Engineer: The surface this binder covers on Treponema dihydrofolate reductase takes in a helix, the loop after it and both ends of the chain. The binder is a 78-residue helical miniprotein.

Target: MIALIAAYAKNRAIGKDGKLPWKLTNELHHFRDVTAGNIVIMGRKTFESIGKPLTKRTTIVLSKSKRFSEKQPADAKLYGARNMQEALSLAETLAVKSDPPADIFFAGGEAVYAEALPLCSALYITEIDAYVDGDAFFPEFDEALFDKKIIKKITGDTLPCTYILYTKKRAIDFSA

Starting binder: DRIRERLRRALEKPEFRELIERFRRVIRNAKRLGLLSPDSDDDEEIFKLFKRFLVSLGYETRMNPAFQEEFIKAFRSQ

A model of the two together, with the target as the first chain:
Amino acid sequence: MIALIAAYAKNRAIGKDGKLPWKLTNELHHFRDVTAGNIVIMGRKTFESIGKPLTKRTTIVLSKSKRFSEKQPADAKLYGARNMQEALSLAETLAVKSDPPADIFFAGGEAVYAEALPLCSALYITEIDAYVDGDAFFPEFDEALFDKKIIKKITGDTLPCTYILYTKKRAIDFSA
Amino acid sequence: DRIRERLRRALEKPEFRELIERFRRVIRNAKRLGLLSPDSDDDEEIFKLFKRFLVSLGYETRMNPAFQEEFIKAFRSQ
Repeated sequence: MIALIAAYAKNRAIGKDGKLPWKLTNELHHFRDVTAGNIVIMGRKTFESIGKPLTKRTTIVLSKSKRFSEKQPADAKLYGARNMQEALSLAETLAVKSDPPADIFFAGGEAVYAEALPLCSALYITEIDAYVDGDAFFPEFDEALFDKKIIKKITGDTLPCTYILYTKKRAIDFSA
Repeated sequence: DRIRERLRRALEKPEFRELIERFRRVIRNAKRLGLLSPDSDDDEEIFKLFKRFLVSLGYETRMNPAFQEEFIKAFRSQ
């Protein structure tokens, strides 16, 4: 499966000055749970904003600079790619060699989401129930192309939010 | 053979040609990364990897037995 995972505000804001505009309590936990055991592709600014090792998954960072010799835990594989085509090709190669074959998640930022959105058959969305000042936004998309499922509403110690899964069927029939 | 002709026409569609080209890149990368032998050229192995590639993309893997032969022809035509 090729998917994206994103959190955005009512005004579609996803970031400001290269940072997430909200606290990372429930959202980072949700991100880690959804992407565990799989492959994650993200921009360099997004990777740096996480600030912690992404254990139990493979991460591919989009950057024209190739310095990814940072020490990582043994279960936090890290690769660099110079563009989307290289990142996707590497992700597809690693996914095929996994057993079962791994899923591929795009995790931002704005340019990554815009380029990845046509490739995705699933969108893991967290809608933050707030208007947030931002300078990076999640792209508009045609919801009619997807089946929408509300997974969970969160009203705890963080901003109210809703976990939503958008799916579309990829209908290529290889049988007779 | 109606089934083979239908499969060949499906494989010629632009979206499927793009899928085959993506899979060619997967094979090249796997050889470069040491995940496949540089000498790997067996049709059965290639088709098994293609099925895994489709699963990784979220496609159904149920296939007509004739599909393998038609896929291999298309894959090797470049």

What sits where?

Analyst: The binder's second helix lies along the target's helix, with binder R22 forming a salt bridge to target E92. Its third helix reaches the target's N-terminus, while binder F16, Y59 and F67 gather around F174 in the target's tail. All structures and binding changes here are computed predictions, not measurements.

Engineer: Should I expect L33F to boost binding?

Analyst: No, expect a decline. Binder L33, in the second helix, only grazes target L90, and with phenylalanine there the complex cannot be placed with confidence. The ring may be too bulky for this edge, though so light a contact explains little.

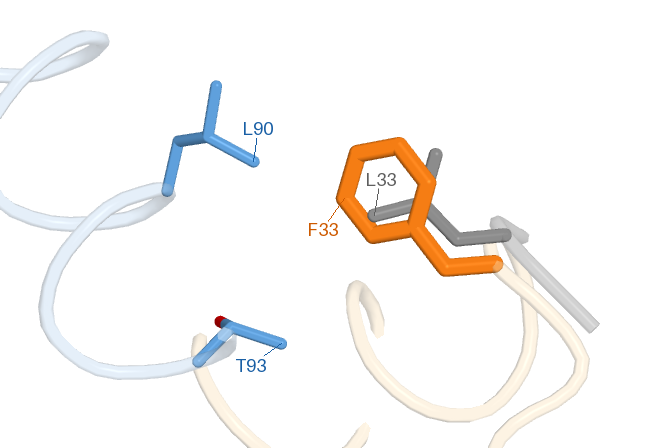
L33F near target L90 and T93, with the old side chain gray, the new one orange and target residues blue. Each close-up shows one of several predicted models, with close polar atoms joined by dashes; only those that persist from model to model count as bonds in the text.

Engineer: Might A10K make this a weaker binder?

Analyst: Not weaker; it is predicted to be stronger. Binder A10, in the first helix, has no stable contact. Lysine reaches the target's tail, hydrogen bonding to the backbone of D173 and resting against F174. Binder L7 also picks up F174 as L54 lets go, and E60 gains a backbone bond to target R170. A long chain with an amine tip probably suits the tail's exposed carbonyls. A10K enters the parent sequence, the best so far, on which the next design is built.

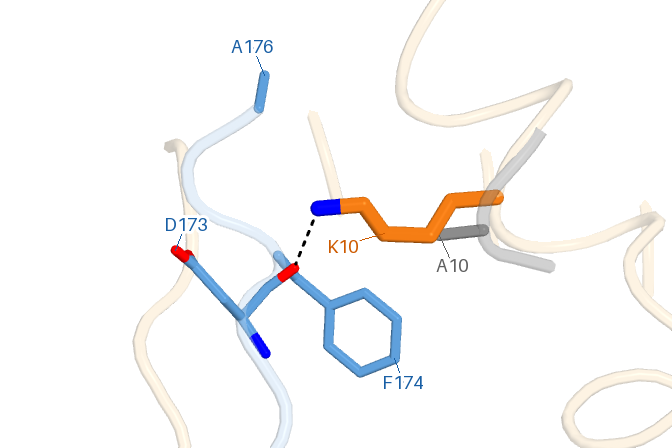
A10K beside target D173, F174 and A176.

Engineer: R52E would impair recognition of the target. True?

Analyst: True, the prediction is poorer recognition. From the third helix, binder R52 hydrogen bonds to the backbone of target V96 and S98 and lies against V96 and P101. Glutamate merely brushes V96, and binder V55 loses P101 too. A carboxylate cannot donate hydrogen bonds to carbonyls, and nearby target D99 may repel it. R52 stays.

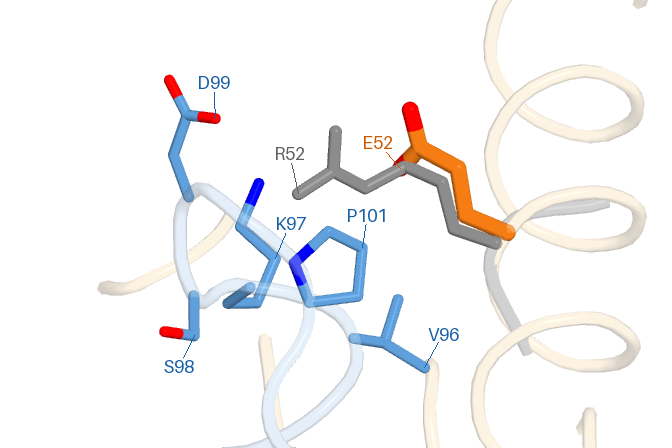
R52E with target V96, K97, S98, D99 and P101.

Engineer: Should I expect a boost from E60W?

Analyst: No, a decline is likely. Binder E60, in the loop after the third helix, pairs its backbone with that of target R170 and I172. Tryptophan loses this pairing and only skims F174. Binder K10 gains a bond to target S175, but both it and L7 slip off F174. Since the lost pairing involves the main chain, I infer that the large ring shifts the loop. The mutation is dropped.

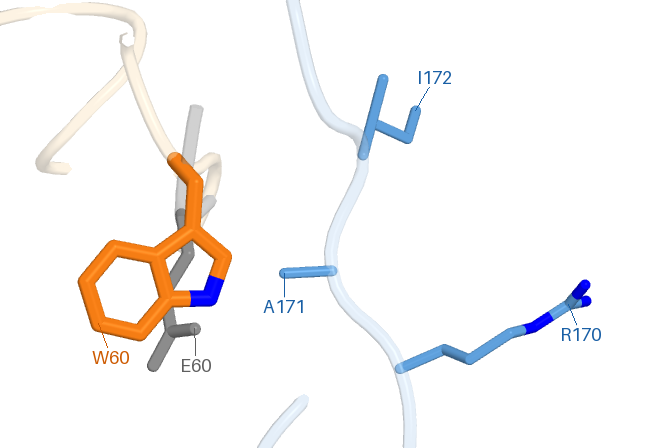
E60W near target R170, A171 and I172.

Engineer: Can you tell me whether R6M/G58E weakens binding?

Analyst: It strengthens it, according to the prediction. In the first helix, binder R6 barely reaches target A176, and methionine finds no lasting partner. In the loop, binder G58 only grazes target M1 and R170, whereas glutamate lies against M1 and hydrogen bonds to S121. Binder L19 also replaces L7 against target F174, and K10 bonds to that residue's backbone. The new contacts point to E58, but this design cannot separate the mutations. Both join the parent sequence.

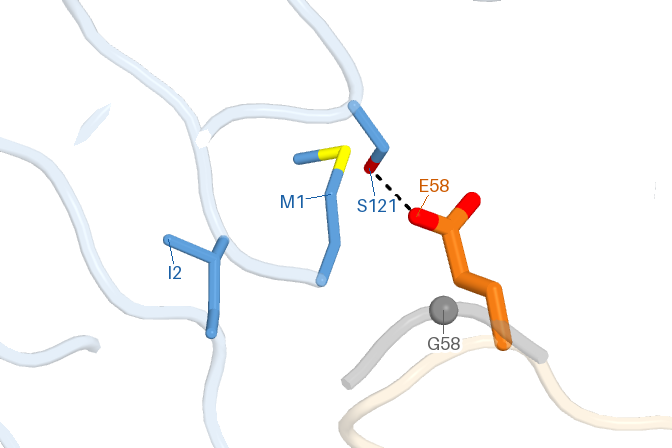
G58E with target M1, I2 and S121.

Engineer: Suppose I say L57W/Y59Q would impair recognition. True?

Analyst: True, and the predicted loss is large. Binder L57, in the third helix, sits against target I2; tryptophan keeps that contact and adds a hydrogen bond to E92. In the loop, binder Y59 covers target I172 and F174, while glutamine just brushes R170. Binder K10 and L19 lose their F174 contacts as well. Uncovering that hydrophobic patch is a plausible cause, but crowding by tryptophan could contribute. Neither mutation is kept.

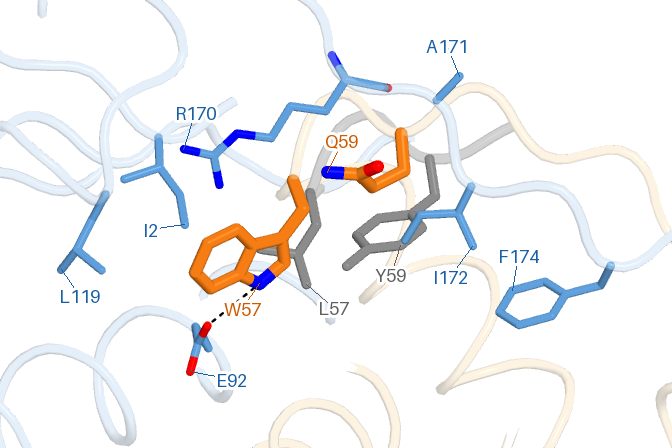
L57W/Y59Q among target I2, E92, R170, I172 and F174.

Engineer: Would you expect E58G to boost binding?

Analyst: No, I would expect a decline. Restoring glycine while keeping binder M6 removes the packing on target M1 and the bond to S121. Around target F174, binder L7 returns, L19 leaves and K10 loses its backbone bond. This suggests that glutamate contributes to the gain from R6M/G58E, so the parent sequence keeps it.

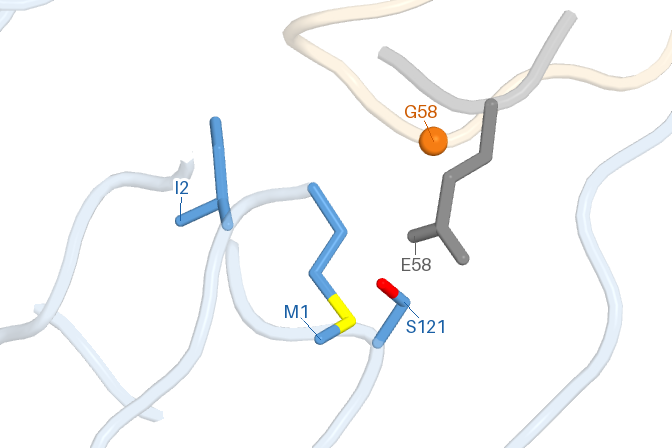
E58G beside target M1, I2 and S121.

Engineer: I wonder whether L49A makes a weaker binder.

Analyst: Yes, a weaker one is predicted. Leucine and alanine alike make only glancing contact with target V96 from the third helix, so the direct contacts do not explain it. Binder R52 loses its packing on target S98, and K10 its bond to F174. Leucine may support the binder's own fold, and it stays.

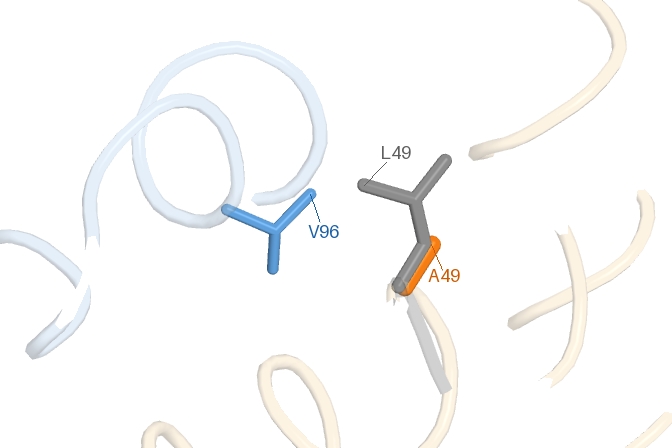
L49A next to target V96.

Engineer: True or false: R22Y/E58F would impair recognition?

Analyst: True, recognition is predicted to suffer badly. No reliable bound arrangement emerges, so the new rings have no contacts to describe. Tyrosine cannot reproduce binder R22's salt bridge to target E92, and phenylalanine cannot make binder E58's hydrogen bond to S121. Either change could be responsible, and both are discarded.

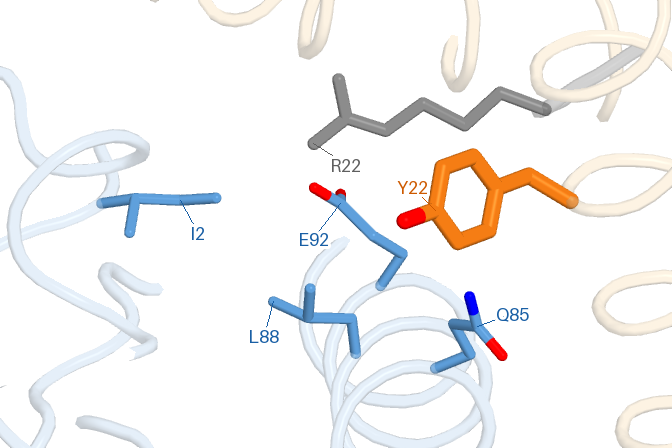
R22Y near target I2, Q85, L88 and E92.

Engineer: Should I expect better binding from E12S?

Analyst: No, expect essentially no change. Neither glutamate nor serine at this first-helix position holds any target contact. Binder K10 loses its bond to the backbone of target F174, apparently at little cost. The parent sequence is unchanged.

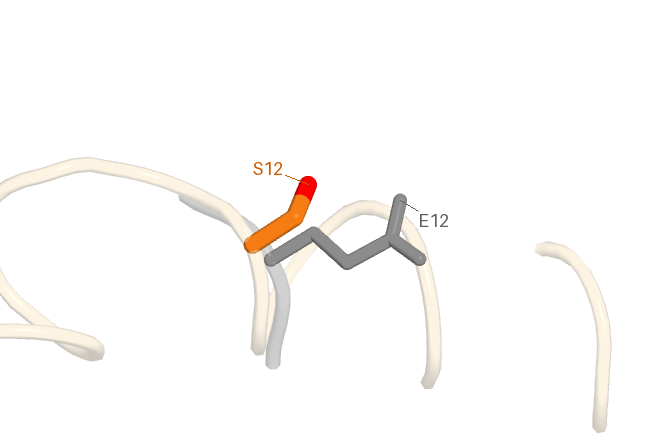
E12S, with no target residue close enough to be drawn.

Engineer: Does L57R make this a weaker binder?

Analyst: Yes, far weaker in the prediction. Binder L57 packs against target I2, and with arginine there is no trustworthy model of the complex. Target E92 is close enough to offer a charge partner, but the site seems to prefer a compact hydrophobic group. That would also fit the result for L57W/Y59Q. Leucine remains.

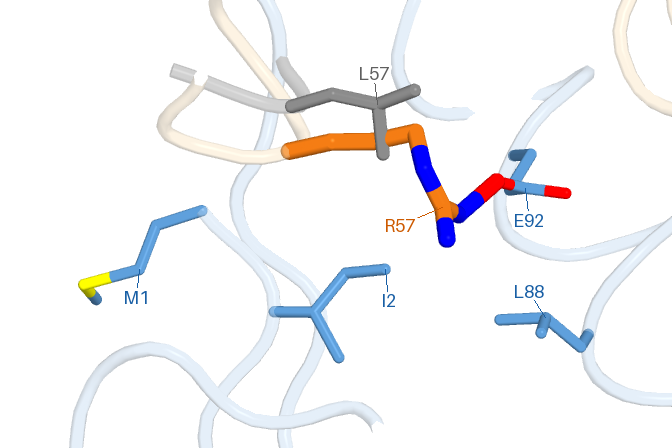
L57R with target M1, I2, L88 and E92.

Engineer: My next statement is that S56A would impair recognition. True?

Analyst: Not true; recognition is predicted to improve. Serine and alanine both pair their backbone with target M1 and lean on P101. Binder K10 even loses its bond to target F174, so the contacts do not account for the gain. Alanine may stabilize the third helix, or fit beside proline better without a hydroxyl to satisfy. S56A joins the parent sequence.

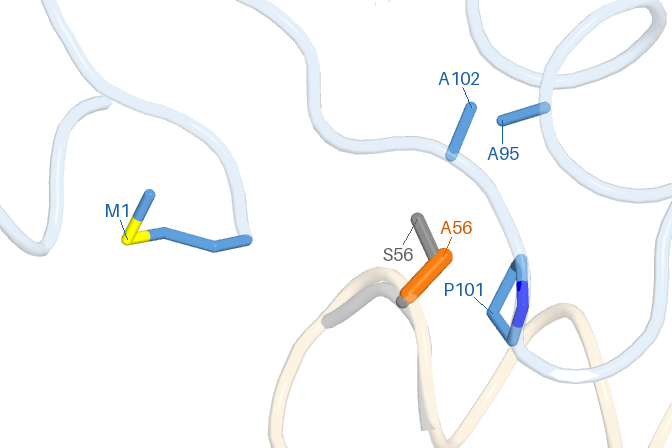
S56A among target M1, A95, P101 and A102.

Engineer: With A56 in place, should I expect E58G to boost binding?

Analyst: No, expect about the same binding. Glycine again gives up the packing on target M1 and the bond to S121. Meanwhile, binder R52 gains a bond to the backbone of target S98, K10 shifts from S175 to A176, and L7 replaces L19 on F174. These adjustments may compensate, and the value of glutamate appears to depend on the surrounding sequence. With no gain, E58 stays.

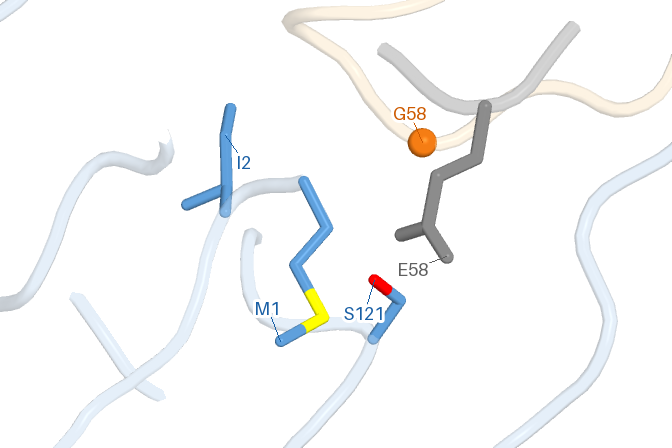
E58G in the A56 background, with target M1, I2 and S121.

Engineer: Could you tell me if F53H weakens the binder?

Analyst: Yes, it is predicted to weaken binding greatly. Binder F53, in the third helix, rests on target E92. Histidine touches both E92 and V96, although binder R52 loses its packing on S98 and D99, and K10 its bond to D173. Those shifts hardly explain so large a drop. A smaller, polar ring may be a poor substitute where the binder's core meets the target's helix. F53 is retained.

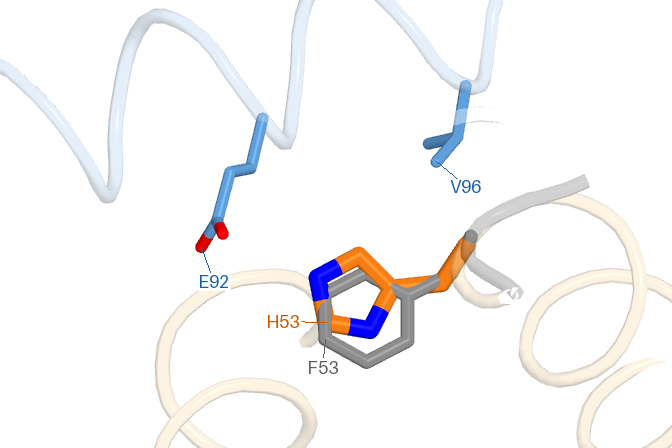
F53H against target E92 and V96.

Engineer: N29R would impair recognition. Is that true?

Analyst: True, a severe loss is predicted. Binder N29, in the second helix, hydrogen bonds to target S89 and sits against T93. With arginine, no dependable binding position is found. Asparagine probably fits a narrow gap between the helices that is too tight for arginine, so N29 stays.

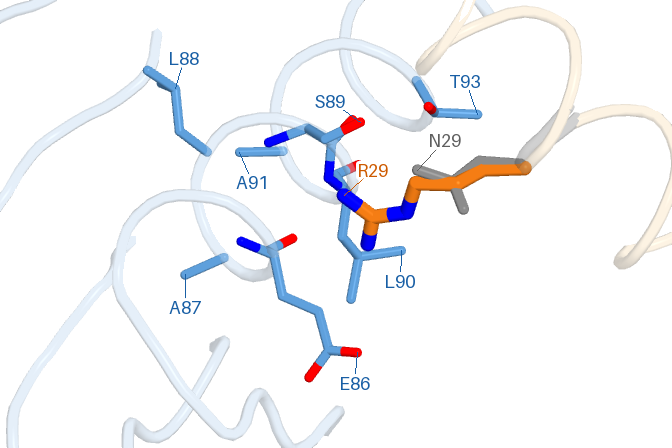
N29R laid onto the earlier design's pose, near target S89, L90 and T93.

Engineer: Which design comes out best overall?

Analyst: The one carrying R6M/A10K/S56A/G58E. It is predicted to bind far better than the starting design, with a confidently modelled interface.

Final binder: DRIREMLRRKLEKPEFRELIERFRRVIRNAKRLGLLSPDSDDDEEIFKLFKRFLVALEYETRMNPAFQEEFIKAFRSQ

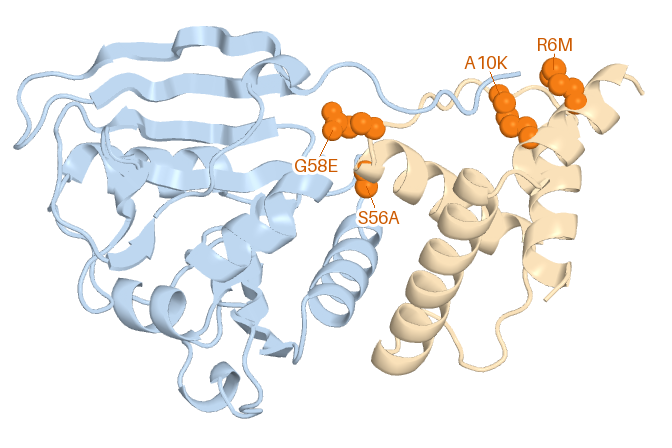
The whole final complex, with the target pale blue, the binder pale orange and side chains that differ from the start as orange spheres.

Engineer: So what does this target want from a binder?

Analyst: Along the target's helix, the predictions favor a short polar binder residue, N29, at S89, and a nonpolar ring, F53, against E92. Binder R22 pairs with E92 too, though its role is not isolated. The target backbone around V96 suits a long hydrogen bond donor such as R52.

At the target's N-terminus, they favor binder L57 against I2 and a small A56 beside M1 and P101. Binder E58, reaching target S121, helps in one background and makes little difference in another.

At the tail, the favored design surrounds target F174 with binder F16, L19, L54, Y59 and F67, while K10 bonds to the nearby backbone.

In the binder, the predictions argue against bulky rings at 33 and 60, arginine at 29 or 57, an acid at 52, histidine at 53 and trimming L49 to alanine. They also disfavor L57W/Y59Q and R22Y/E58F as pairs.